The target is an EthD domain-containing protein from Bacillales: MAKMVIMYEEPKDKEKFDEHYFNVHVPLGRNIPNIIKDSVHRVVGSQNTQLNLYLITILEFENMEKLQKAFASPEAKLAEEDGQNFFQYLEKPPIISIID

The starting binder is an antibody Fv: VH: QVQLVQSGSELKKPGASVKVSCKASGYITELYSMNWVRQAPGQGLEWMGWINTDTGKPTYAQGFTGRFVFSLDTSVSTAYLQISSLKAEDTAVYYCARSLAFEVGDDVWVLGMDVWGQGTTVTVSS VL: DIQMTQSPSTLSASVGDRVTITCRASQSIDDDLAWYQQKPGKAPKLLIYKADTLDSGVPSRFSGSGSGTEFTLTISSLQPDDFATYYCQQWDDFPFTFGQGTKLEIK

In silico complex, binder last:
């Protein structure tokens, strides 16, 4: 089991971020190969952190090899490039982790 | 969609310095590294090193550890290459190019250099 | 340093030909290889990364294969627009070295 965890801090324009993210970015992400499950979670509370977390996306893969192939795919590259279209609505770039 | 625009060509004398700029038209993301590539007249491509756009940490290929300095100004989405004590052998086209890179343990996943600047010609002559 | 050796150094071919350019690494680089095309006076253009994955917008007549120490770039049916110099580059270990280039000339 391998997962990519993408965490966004509160955007400076929540409405424009949400509009683009859910209507454009999420559909692009769903084209990425080898995803077993994708989920998007709004953060309802945090403790013991200075991060102002807002939204967490989790992409699940069968294993690290499948995740690496997904990362290298043209579909993943298109989804990554779409970040340029909503990055202006963010105060900080997302935090990206790979976990087992 | 992202473009890299480099500063104009430079004509310099030996011993001078030059600073080449590379401005991204979009936002630099934390997953990209900015590479510098040299091409001397009639020669092949030479990887000079890269700078991590998240941390600002440069890494230089061995031939480029002295007179060459990479830096960033993230407030204007611009990377810089500074060459000091210019020599005639520094005459070349210098390219900036971004690459998507992700550190996983001791490994780095890199997808090549997919966006290139137009190149900056630096000519060093007496 | 990992040495990347391309062959041939120069290749002449006719429109419609199938051409193959090879790149050999001095040690295993797994699939951490990219191919670039460069036309005179222009910046290089990424064609293929991870040995066999075409970059967006690259014509399907281009393909890459190989792993370990031996890699090929194949153009299945050469077009006039394919006149250029081709470079491989390894991304396995620092420094990320290029091959010396292969100049493809159209007869």

The site combines a greasy patch (target M64, L67, F71, I96 and I98) with a charged helical stretch (K77, E80 and E81) and a loop at P93 and P94. CDR-H3 covers the patch, CDR-H1 reaches from E80 to the loop, and the light chain rests on A72 and P74.

Binder residues are labeled heavy-chain or light-chain, and numbering runs sequentially along each chain. All structures here are modeled, so read every effect on binding as a prediction. The parent is the best design so far.

Relative to the starting design, heavy-chain F102L makes the Fv a better predicted binder. The CDR-H3 phenylalanine lies against target F71, I96 and I98. Leucine keeps F71 and I98 but gives up I96, while heavy-chain W109 loses I98. Fewer contacts don't explain a gain, though a smaller side chain may fit more comfortably. This variant becomes the parent.

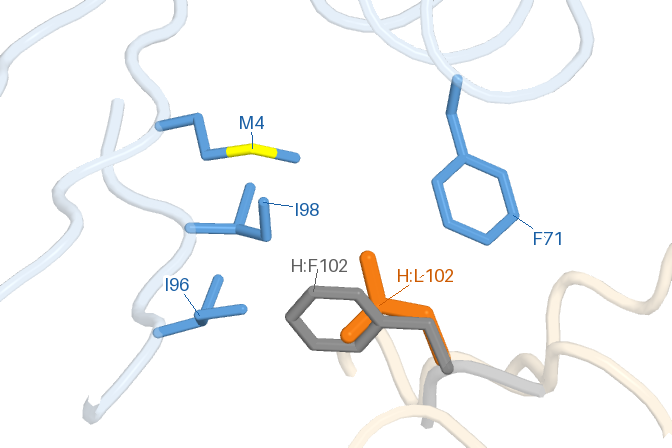
Heavy-chain F102L, with the old side chain in gray, the new one in orange, and target M4, F71, I96 and I98 in blue. These views use one predicted model apiece and draw its polar contacts as dashes; some don't hold up in repeat predictions, and the text doesn't count them.

Next to the parent, the variant with heavy-chain L102M and W109Y plus light-chain T53Y is predicted to bind far worse. The original leucine and tryptophan cover the greasy patch, and the threonine touches target P74. The variant has no reliable pose, so its contacts can't be read. Disturbed hydrophobic packing is a plausible cause.

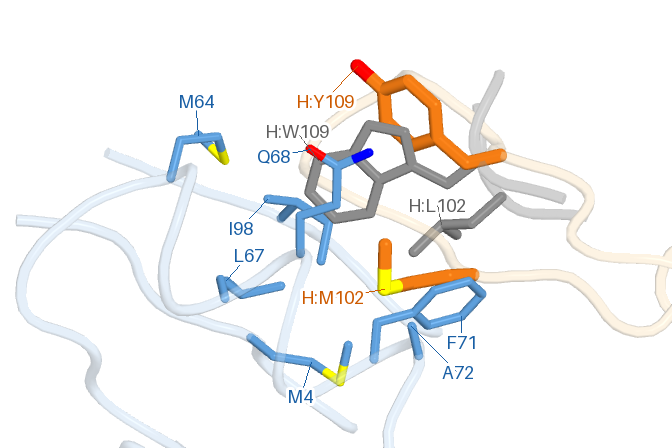
Heavy-chain L102M and W109Y, overlaid on the parent's pose near target M64, L67, F71 and I98.

The computed outcome of heavy-chain L100A, V104L and D114S is a large loss of binding. In the parent, heavy-chain L100 leans on target E80, heavy-chain V104 grazes the patch, and heavy-chain D114 forms a salt bridge with target K77. No convincing pose emerges, perhaps because alanine removes packing surface while serine removes the charge.

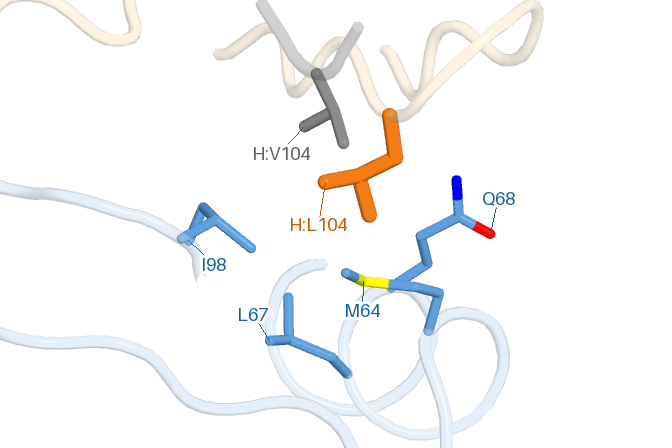
Heavy-chain V104L beside target M64, L67, Q68 and I98.

If I had to sum up the prediction for heavy-chain L111D and D114M with light-chain S56G, it'd be much worse. The serine has no steady contact to lose. The other edits put a charge where leucine meets target F71 and A72, and take away an acidic partner of K77. Either could be costly, but the pose is too uncertain to tell.

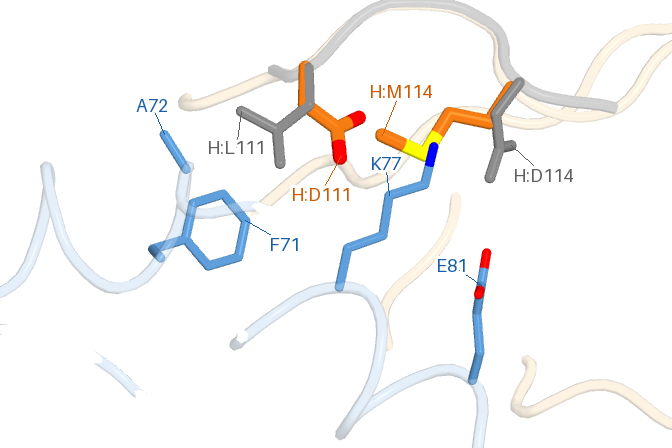
Heavy-chain L111D and D114M, placed on the parent's pose with target F71, A72, K77 and E81.

My note on heavy-chain Y27I and D114K with light-chain Y49F: seems to hurt predicted binding badly. The parent's heavy-chain tyrosine contacts target Q84, F87 and P93, and its light-chain tyrosine hydrogen-bonds to the A72 backbone. Phenylalanine lacks that hydroxyl, and lysine would face the like charge of target K77. With no dependable pose, these remain suspicions.

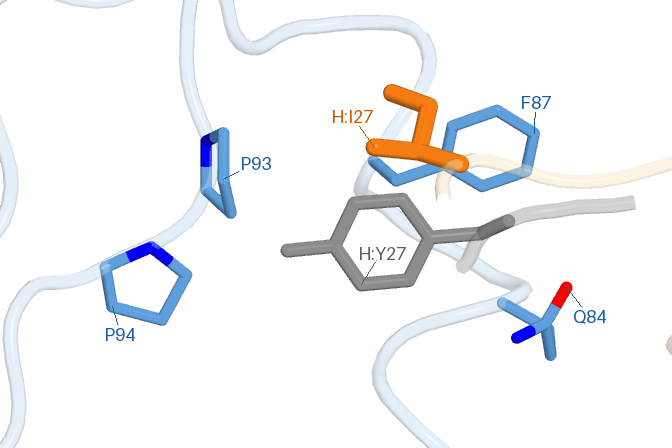
Heavy-chain Y27I, overlaid on the parent's pose near target Q84, F87, P93 and P94.

Relative to the parent, heavy-chain A101R, L102F and L111I make a far poorer binder in the model. The arginine finds no steady partner, while the phenylalanine and isoleucine both leave target F71 and meet Q68. The whole pose shifts, taking heavy-chain W109 off F71 and L67. New polar contacts with target E80 and E81 apparently can't make up for the lost packing.

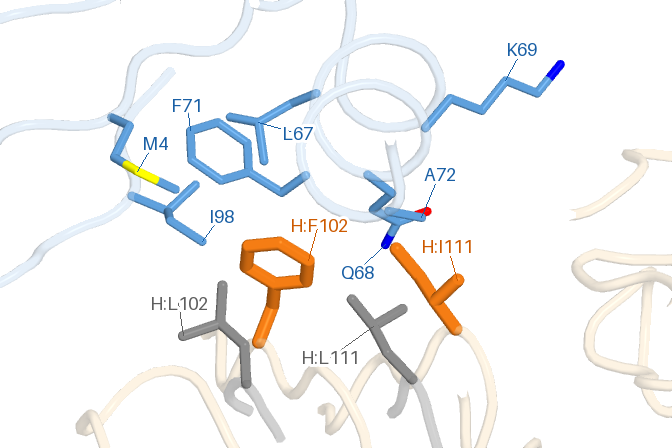
Heavy-chain L102F and L111I among target L67, Q68, F71, A72 and I98.

Next to the parent, the heavy-chain T29S, V104T and D114S variant is expected to bind far worse. It alters a hydrogen-bond partner of target E80, adds a hydroxyl by the greasy patch and removes a charge facing K77. Like every variant that replaces heavy-chain D114, it has no trustworthy pose. That implicates the aspartate, although it is never edited alone.

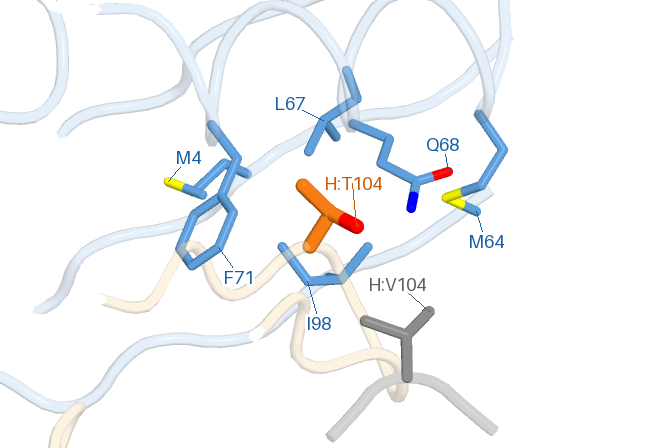
Heavy-chain V104T, set on the parent's pose beside target M64, L67, F71 and I98.

The predicted outcome of heavy-chain E30Q and T53M with light-chain T53I is a gain in binding. In CDR-H1, glutamate only brushes the target loop, whereas glutamine, whose amide can donate a hydrogen bond, engages the P94 backbone. In CDR-L2, isoleucine keeps target P74 and adds A72, a sensible match for two nonpolar residues. The CDR-H2 methionine makes no lasting contact. Either new interaction could be responsible, and all three edits carry forward.

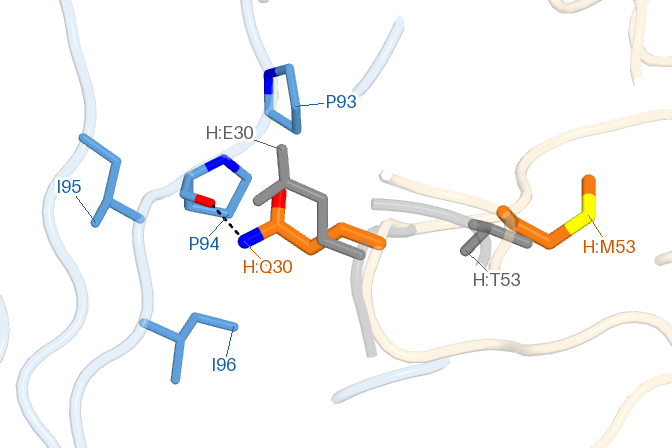
Heavy-chain E30Q and T53M with target P93, P94, I95 and I96.

In a word, the prediction for heavy-chain L100I with light-chain Y49P and I53G is worse. The heavy-chain isoleucine holds target F71 but lets go of E80. Proline loses the framework tyrosine's packing and hydrogen bond at target A72, and glycine has no side chain to offer A72 or P74. The light chain's reduced grip is a likely contributor.

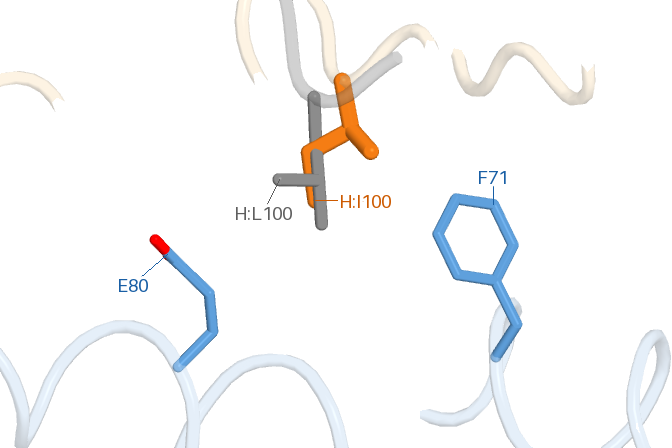
Heavy-chain L100I next to target F71 and E80.

My note on heavy-chain Q30V: seems to hurt modeled binding. Valine rests against target P93, but its side chain cannot make glutamine's hydrogen bond to the P94 backbone. The bond between heavy-chain Y32 and target E80 disappears too. This lone edit suggests that the polar contacts are worth more here than a little extra packing.

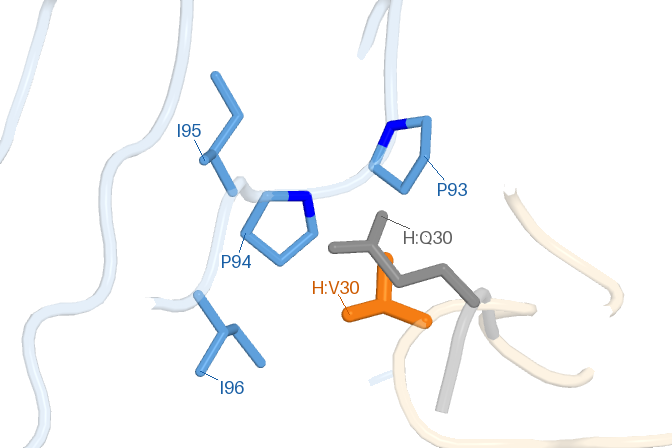
Heavy-chain Q30V alongside target P93, P94, I95 and I96.

Relative to the parent, heavy-chain W109I makes a poorer predicted binder. Tryptophan's broad rings span target M64, L67, Q68 and F71, while isoleucine reaches only Q68 and F71. Elsewhere, heavy-chain V104 picks up M64 and heavy-chain L100 loses E80. Being hydrophobic doesn't seem sufficient at this position, which probably needs breadth as well.

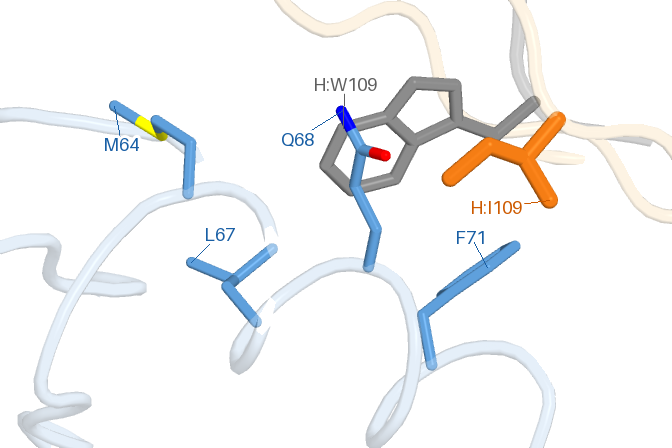
Heavy-chain W109I against target M64, L67, Q68 and F71.

Next to the parent, the heavy-chain M53L, L102F and V104L variant binds worse in the model. The CDR-H2 position still has no steady contact. Phenylalanine regains target I96, and both the new CDR-H3 leucine and heavy-chain W109 settle against I98. The added contacts don't account for a loss, unless they reflect crowding.

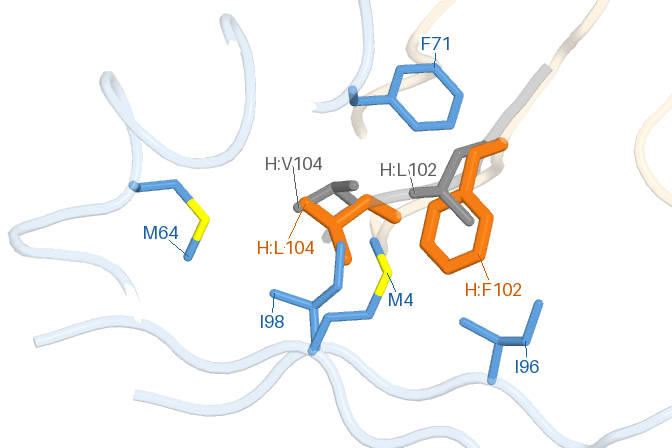
Heavy-chain L102F and V104L near target M64, F71, I96 and I98.

The modeled outcome of heavy-chain T29V and L111N with light-chain W91F is a gain in binding. Asparagine preserves leucine's contacts with target F71 and A72 and adds a hydrogen bond to the F71 backbone. Valine gives up threonine's bond to target E80, and the CDR-L3 position has no regular contact before or after.

CDR-H1 also rearranges its contacts: heavy-chain I28 gains target G83 and F87, heavy-chain Y27 leaves F87, and heavy-chain Q30 loses its bond to P94. Heavy-chain D114 packs less against K77 but keeps the salt bridge. The gain could come from the asparagine's bond or the new packing, and all three edits enter the parent.

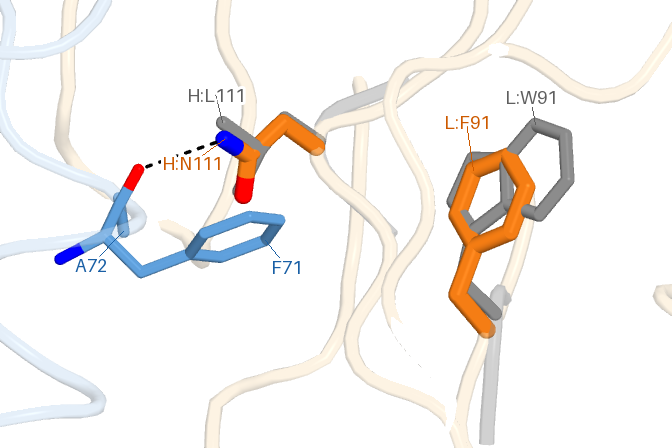
Heavy-chain L111N and light-chain W91F with target F71 and A72.

If I had to sum up heavy-chain A101S, L102F and V104P, it'd be far worse predicted binding. Serine loses alanine's faint touch on target F71, phenylalanine holds only I98, and proline sits on M64 where valine met I98. Heavy-chain N111 also stops packing against F71. A new salt bridge from heavy-chain R98 to target E80 seems a poor trade for uncovering that ring.

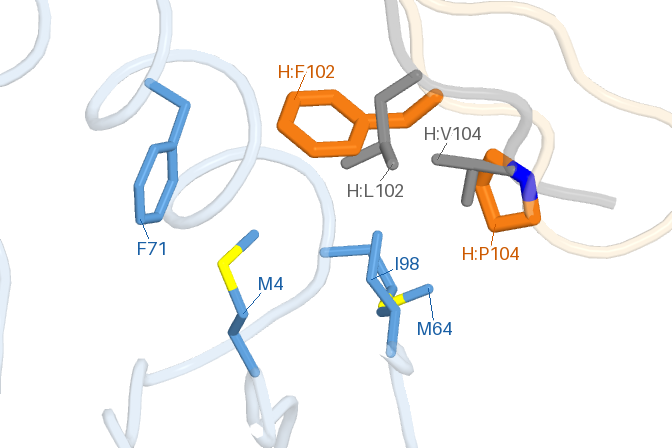
Heavy-chain L102F and V104P beside target M4, M64, F71 and I98.

My note on heavy-chain G26Y, I28L and V110Y: seems to hurt computed binding a great deal. The CDR-H1 tyrosine makes fuller contact with target Q84 than glycine does, but leucine loses isoleucine's hold on G83, F87 and P94 and merely skims the surface. The CDR-H3 tyrosine drops valine's slight contact with target F71. Heavy-chain Y27 returns to F87, while light-chain I53 leaves A72. Side-chain shape at heavy-chain 28 may matter, though this variant doesn't isolate it.

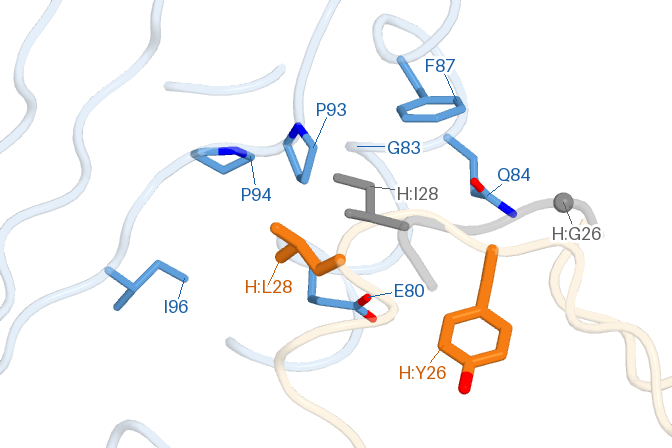
Heavy-chain I28L and G26Y among target E80, G83, Q84, F87, P93 and P94.

Relative to the parent, heavy-chain A101M and W109K with light-chain Y49P make a far poorer predicted binder. Methionine finds no stable contact, lysine retains only target M64 from tryptophan's footprint, and proline touches A72 without the hydrogen bond. The pose moves, and heavy-chain L102 and N111 both lose their packing on F71. Polar contacts form with target Q68 and E80, but light-chain D31 ends up near the like charge of target E65. Losing hold of the greasy patch again looks expensive.

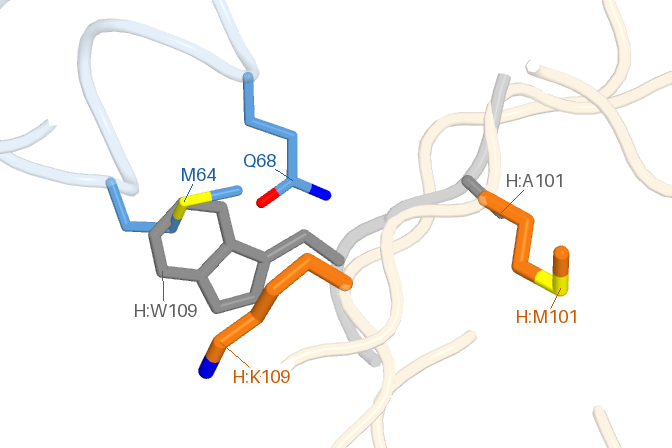
Heavy-chain W109K and A101M near target M64 and Q68, with the parent overlaid on the new pose.

The best design overall carries heavy-chain T29V, E30Q, T53M, F102L and L111N, plus light-chain T53I and W91F. It is predicted to bind far better than the start, and its interface is modeled with confidence.

Its sequence is: VH: QVQLVQSGSELKKPGASVKVSCKASGYIVQLYSMNWVRQAPGQGLEWMGWINMDTGKPTYAQGFTGRFVFSLDTSVSTAYLQISSLKAEDTAVYYCARSLALEVGDDVWVNGMDVWGQGTTVTVSS VL: DIQMTQSPSTLSASVGDRVTITCRASQSIDDDLAWYQQKPGKAPKLLIYKADILDSGVPSRFSGSGSGTEFTLTISSLQPDDFATYYCQQFDDFPFTFGQGTKLEIK

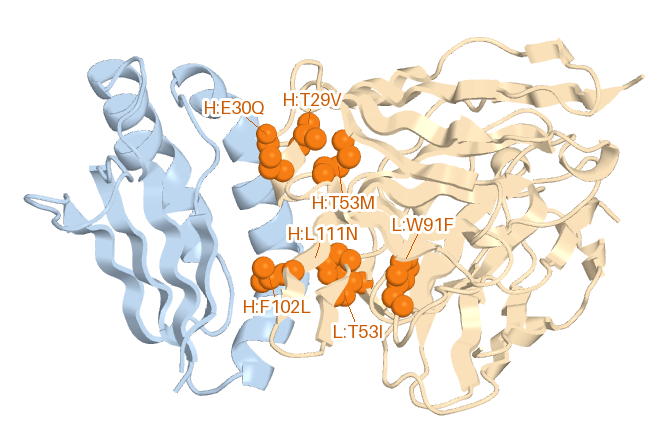
The final complex, with the target in pale blue, the binder in pale orange, and side chains that differ from the start as orange spheres.

Above all, the predictions favor keeping target F71 and its greasy neighbors covered. The clearest evidence supports a broad tryptophan at heavy-chain 109 and leucine over phenylalanine at heavy-chain 102. Heavy-chain L100 and V104 fill out the packing, and the neutral amide of heavy-chain N111 both lies against F71 and bonds to its backbone.

Around that core, they favor acidic partners for target K77, supplied by heavy-chain D114 and light-chain D55. Target A72 and P74 suit the ring and hydroxyl of light-chain Y49 and the nonpolar light-chain I53. In CDR-H1, heavy-chain I28 fits against target G83, F87 and P94, heavy-chain Y32 hydrogen-bonds to E80, and glutamine fares better than valine at heavy-chain 30.

The changes to avoid, on mostly grouped evidence, are removing the acid at heavy-chain 114, putting charges onto the greasy patch and stripping the light chain's contacts. Extra contacts elsewhere never rescue a variant that slips off target F71.